The target is the Holliday junction branch migration complex subunit RuvA from Gammaproteobacteria.

Target sequence: MIGRLQGVLAEKQPSWVILDVQGVGYEVDLPLSVFAGLPALNEPLTLWIHQVIREDANLLYGFARLEDRQLFRELIKVSGIGPKVALAILSSLESRQLLTVIQEGDLQSLTRVPGIGKKTAERLLVDLKDRLKSWQPQQMAKLELPMDAQQPKTDHRAEAEAALIALGYKPTEASRALSGIDPEGKDTQALIKAALQSVSR

Starting minibinder: SLGRRILRILRLLQIILNVMEIDDDIDEDALYRYVRIIYKRLLRINGIDPDDEEARFYFEFFFEMYIYARREARRRRRRQ

Predicted starting complex, target first:
Amino acid sequence: MIGRLQGVLAEKQPSWVILDVQGVGYEVDLPLSVFAGLPALNEPLTLWIHQVIREDANLLYGFARLEDRQLFRELIKVSGIGPKVALAILSSLESRQLLTVIQEGDLQSLTRVPGIGKKTAERLLVDLKDRLKSWQPQQMAKLELPMDAQQPKTDHRAEAEAALIALGYKPTEASRALSGIDPEGKDTQALIKAALQSVSR
Amino acid sequence: SLGRRILRILRLLQIILNVMEIDDDIDEDALYRYVRIIYKRLLRINGIDPDDEEARFYFEFFFEMYIYARREARRRRRRQ
């Protein structure tokens, strides 16, 4: 089983890379968050690998940190979550963000991930919380380390306004629709939904 | 960095798509073109060239995952 690859980043493509290890080009699928942190082409790169072997496939999934791969392995054990869905989860949420979501029972953040419905999100919250109980404290501590030390606060109204403009509304229409909504307790998604309901009348 | 800015845009794009509840039966080529138009507008709003090759590259990754998730959700509904 391939557990780790150390080589040169030879190619970047949508959803996958080629890592050149001593003349062997390995095709590796990555979470979007890992992809965004890759070095330039022809630079050294080490990836922790989860390998899936089937009669008709040999797939490599790559992660920047060992603990991220271990979290991926726990995700795919949850009923209804295969490697592609687990990749989508880790593309949408960093490992630290996912831990926070699980610890706080934040169902809403999970349902925003492509392919995650309410029932799957509920199962994920229960099952992953239980699985993580058996992890050693140092494993948990490594997952809680930020990959990026600083993240800007979300301006939900600004995001909602941008979303309405991207949907084809004029800036004045978007601003007006949002000004008629009580923003208290509403995230970006709630603001967009309320604004669209108000303009469709 | 450009990569992080694009990731924030793609997260907003996913929120938009969740709110829209796009019909399962839509032609996937038409869906690609529609979602790409929204994405390019978000790029422009954020001061990024809508034809930027790196931004296009991240979109292809995003759309592949989005389509896969839609196919999986549809398959599960048909079994229930």

Every structure here is predicted, and every binding outcome is inferred from those models rather than measured.

The first mutant is L12→D/F61→P. The binder's L12, in helix 1, rests against target E159, and its F61, in helix 3, against target P14, S15 and L32. The variant is predicted to be a severely compromised binder, so the start remains the working design. The mutant cannot be placed reliably on the target. Aspartate may repel E159 and proline may distort helix 3, but their effects cannot be separated.

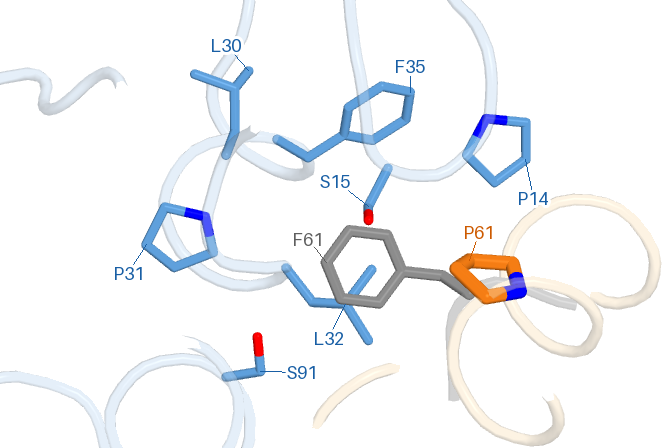
F61→P, with the old side chain gray, the new one orange, and target residues including P14, S15 and L32 blue. Each close-up shows one of several predicted models, with close polar atoms joined by dashes; the description keeps to bonds found in a majority of the models.

F61→H/E64→S replaces the same ring along with nearby E64, which hydrogen-bonds to target S15. Predicted binding comes out level with the working design, and neither swap is kept. H61 lies against target P14, P31, L32 and F35 and hydrogen-bonds to the L30 backbone, while S64 only grazes S15. The new contacts may offset the lost bond.

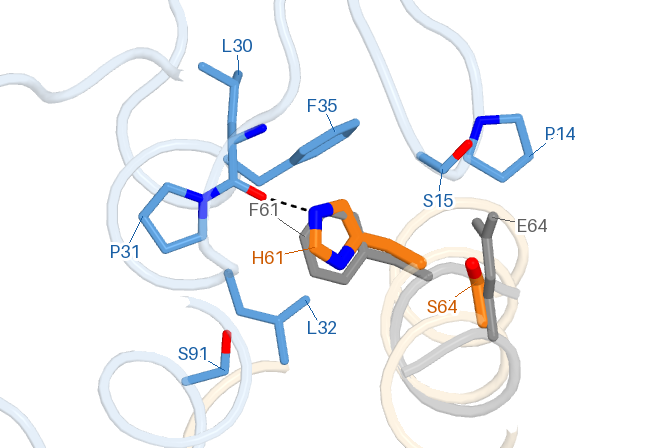
F61→H/E64→S among target P14, S15, L30, L32 and F35.

A69→G removes a helix 3 methyl group that touches target P114. One would expect this variant to bind about as tightly as the working design, which stays unchanged. G69 makes a backbone hydrogen bond with target G115, perhaps making up for the lost packing.

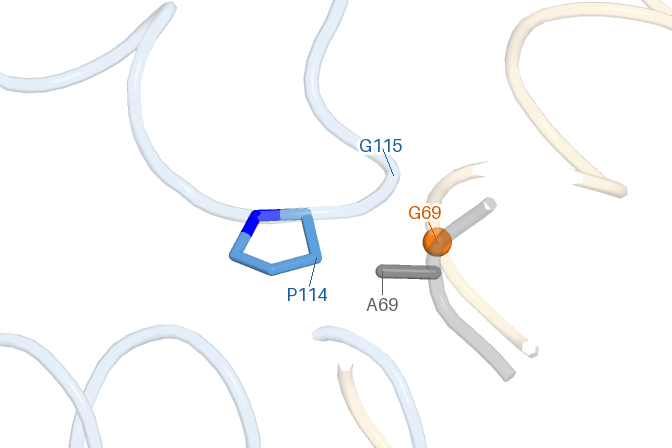
A69→G beside target P114 and G115.

R8→M replaces a helix 1 arginine that just brushes target P152. The variant is modelled as equivalent to the working design and is set aside. M8 finds no lasting contact, suggesting that this position contributes little to the interface.

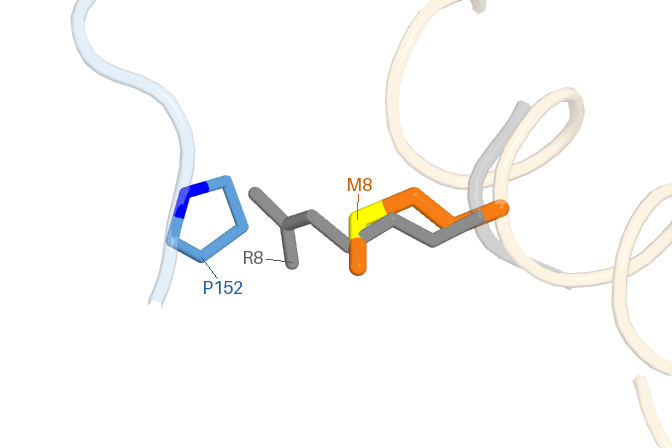
R8→M near target P152.

F61→Y adds a hydroxyl to the ring facing target P14, S15 and L32. The computed result is parity, and F61 stays. Tyrosine keeps those contacts, reaches target F35 and hydrogen-bonds to the backbone of L30 and L32. The bonds may only repay the cost of taking the hydroxyl out of water.

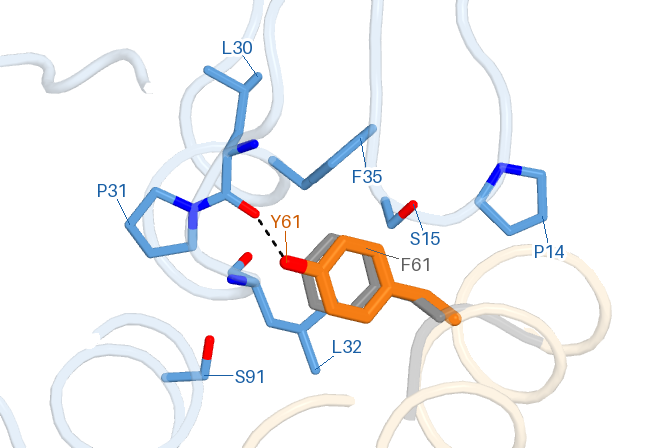
F61→Y among target P14, S15, L30, L32 and F35.

F57→L/A69→G trims two helix 3 side chains: F57 spreads over target K12, Q13, P14 and F35, and A69 meets target P114. One would expect this mutant to bind more tightly, and it becomes the working design. L57 touches only P14, and G69 skims P114 and G115. Elsewhere, binder R4 gains contacts with target S33 and A36 and a salt bridge to E94. Since A69→G alone is neutral, the gain probably comes from F57→L or the pairing, perhaps because less bulk lets the binder settle differently.

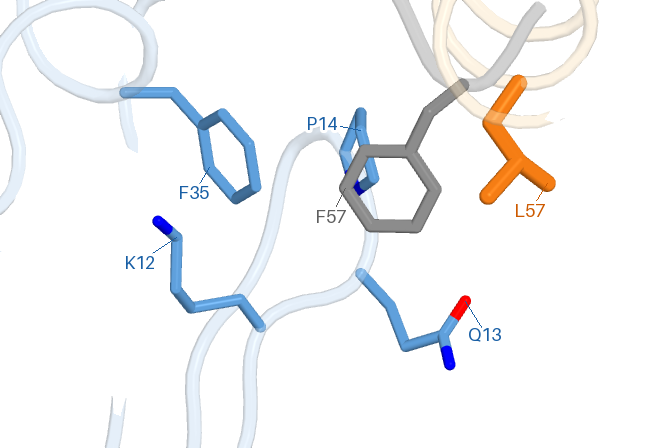
F57→L beside target K12, Q13, P14 and F35.

R8→M returns on this new background, where R8 still hardly reaches target P152. In the prediction it behaves like the working design, and it is not adopted. M8 again has no steady partner, and binder R4 loses its salt bridge to target E94, which suggests that bridge is dispensable.

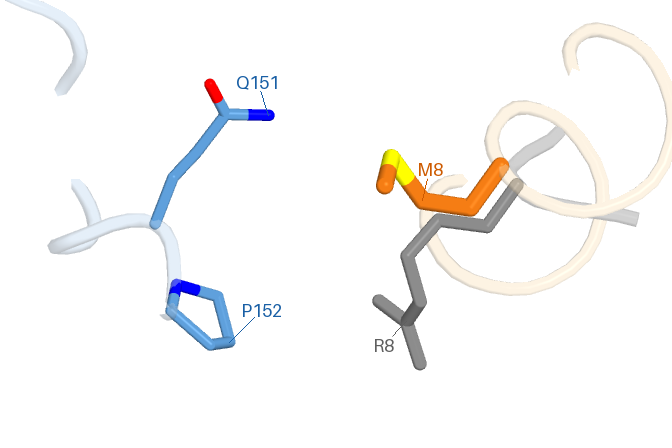
R8→M near target Q151 and P152.

L42→R changes a helix 2 leucine seated on target A162 and A166. The result for predicted binding is a large loss, so L42 stays. No dependable bound arrangement emerges. The two alanines offer a small nonpolar surface that probably cannot accommodate a long, charged side chain.

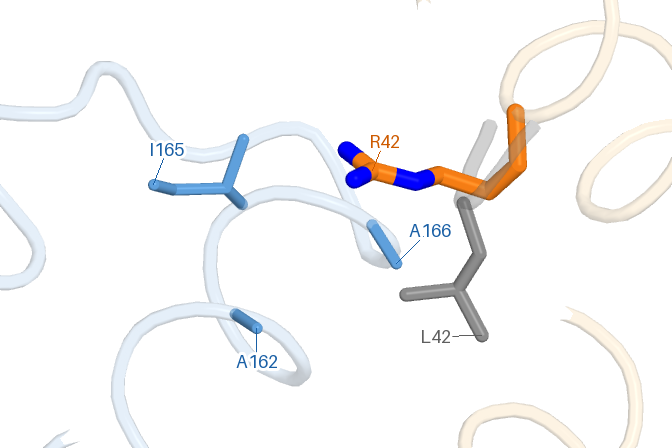
L42→R against target A162, I165 and A166.

N18→Y enlarges a helix 1 residue that leans on target R112. One would expect this variant to bind far more tightly, and it takes over as the working design. Y18 hydrogen-bonds to target T111 and lies against T111, R112 and Q189. The ring likely helps by spanning two stretches of the target that asparagine is too short to join. Binder Q14 also gains a hydrogen bond to target S92, and binder R4 a salt bridge to target D148.

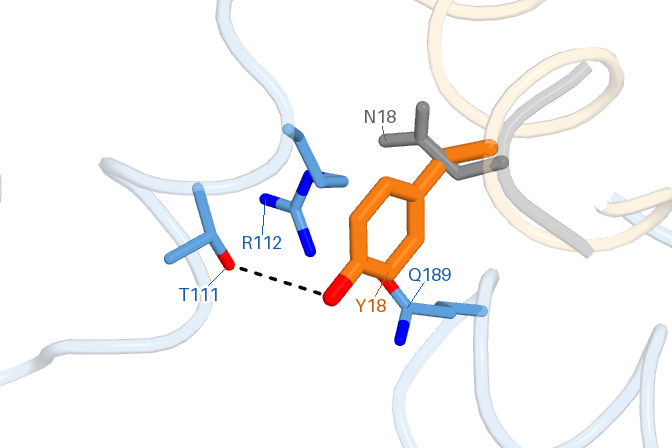
N18→Y with target T111, R112 and Q189.

I16→T puts a smaller, more polar residue where helix 1 meets target A163 and L167. The variant is predicted to be an equivalent binder, and I16 is retained. Threonine touches both residues too, probably because it shares isoleucine's branched shape.

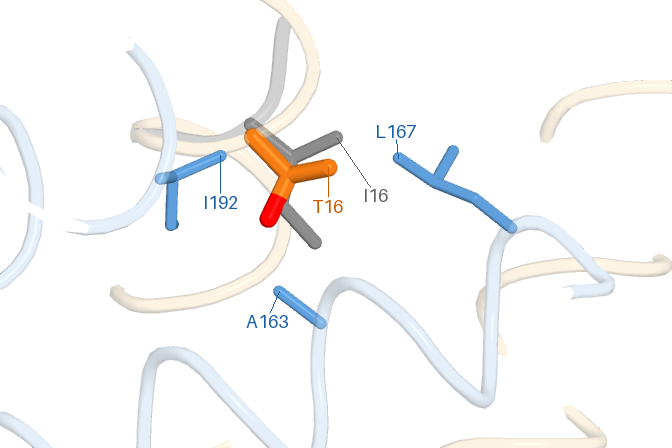
I16→T near target A163, L167 and I192.

I16→T/A30→Y repeats that swap and adds one at A30, a helix 2 residue with no stable target contact. Computed binding again shows parity, and neither is carried forward. T16 holds on to target A163 and L167, while Y30 finds no partner, so its ring apparently adds nothing.

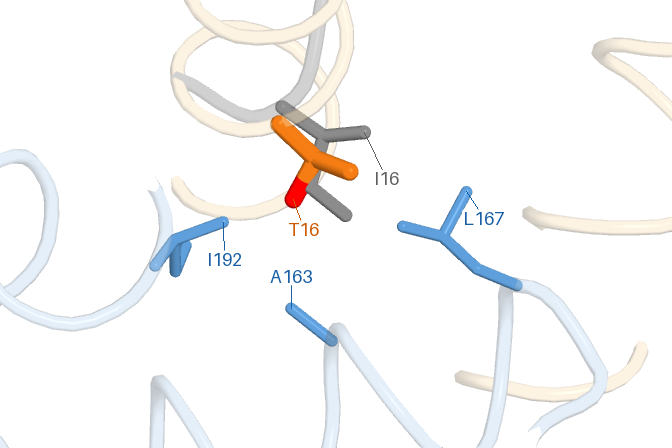
I16→T in the double mutant, with target A163, L167 and I192.

R4→M/R76→E replaces two arginines: R4 in helix 1 forms a salt bridge with target D148, and R76 in helix 3 hydrogen-bonds to the backbone of target G115. Binding is expected to be about as tight as before, and the working design stands. M4 settles on target A36, and E76 only skirts target G117, K119 and T120. Neither arginine seems essential, though new packing, including binder M65 on target A88, may compensate.

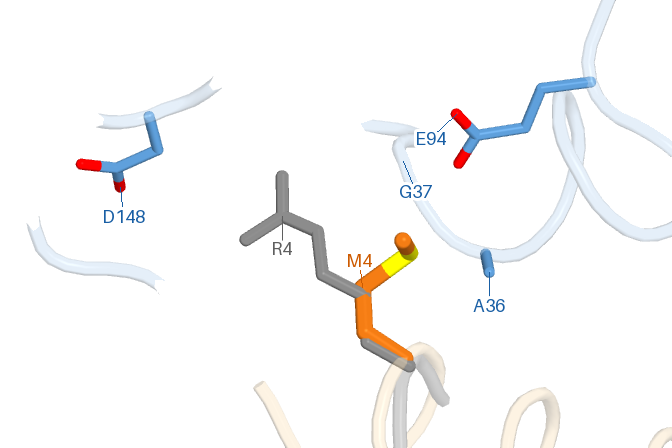
R4→M with target A36, G37, E94 and D148.

R11→S/L57→H alters R11 in helix 1, which hydrogen-bonds to the backbone of target S92, and L57, which touches target P14. The variant is modelled as a weaker binder and is dropped. S11 has no steady contact, whereas H57 keeps P14 and adds packing and a hydrogen bond with target Q13. Losing the arginine's reach could be the cause, as could putting a ring back at position 57.

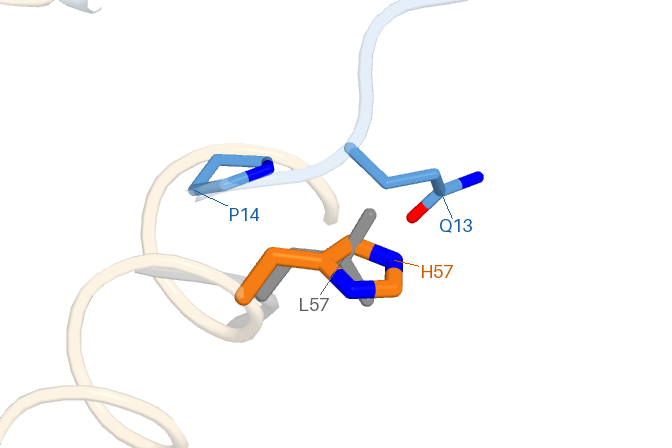
L57→H beside target Q13 and P14.

L7→V/L12→P changes two helix 1 leucines, L7 on target L32 and S33, and L12 on target E159. The predicted result is a loss of binding, so both leucines remain. V7 retains only L32, and P12 still meets E159, but binder M20 and I38 both lose target L167. Proline may bend the helix and disturb this more distant packing, although the shorter valine could also contribute.

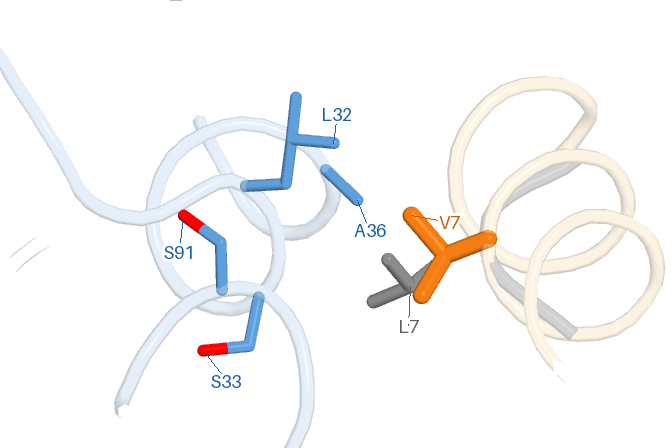
L7→V near target L32, S33, A36 and S91.

Q14→N shortens a helix 1 side chain that hydrogen-bonds to target S92 and touches R112. One would expect much the same affinity as the working design, which keeps Q14. N14 bonds to the backbone of target R112 instead, plausibly an even trade.

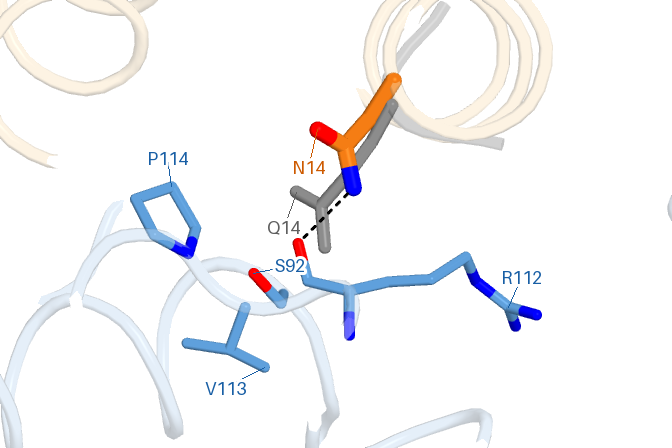
Q14→N among target S92, R112, V113 and P114.

L42→R/G69→Q changes the leucine on target A162 and A166 and the glycine that lightly touches target P114 and G115. The variant is predicted to be a much poorer binder and is discarded. It has no reliable placement on the target. L42→R alone does similar damage on the earlier background, so it is the likely cause, and the effect of Q69 remains unknown.

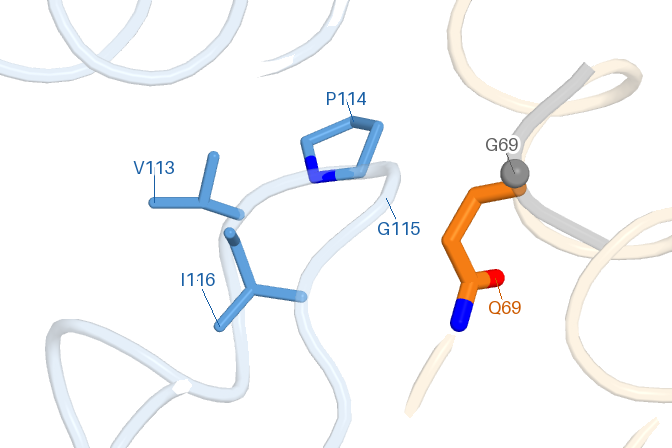
G69→Q beside target V113, P114, G115 and I116.

The best design overall carries N18→Y/F57→L/A69→G. Its interface is modelled with confidence, and it is predicted to bind far better than the start.

Final sequence: SLGRRILRILRLLQIILYVMEIDDDIDEDALYRYVRIIYKRLLRINGIDPDDEEARLYFEFFFEMYIYGRREARRRRRRQ

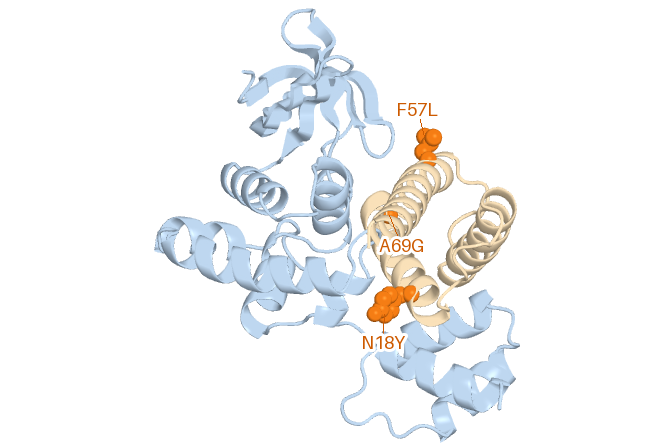
The whole final complex, with the target pale blue, the binder pale orange and the changes N18→Y/F57→L/A69→G marked by orange spheres.

The predictions favor a binder that engages RuvA with all three helices. The clearest preference is for tyrosine at binder position 18, reaching target T111, R112 and Q189. Leucine at 57, against target P14, is favored together with glycine at 69. Helix 2 needs to stay nonpolar at 42, it appears, where leucine joins binder I38 and I45 over the target's A162 to L167 stretch. Binder L7, R11 and L12 are worth keeping, although the evidence for each comes only from paired swaps.

There is more freedom at binder position 61, where tyrosine, or histidine alongside E64→S, can stand in for phenylalanine, and at 4, 8, 14, 16, 30 and 76, which tolerate the swaps tried. Extra hydrogen bonds do not by themselves ensure better predicted binding. The models argue most directly against arginine at 42 and, less certainly, against proline within the contacting helices or an acidic side chain facing target E159.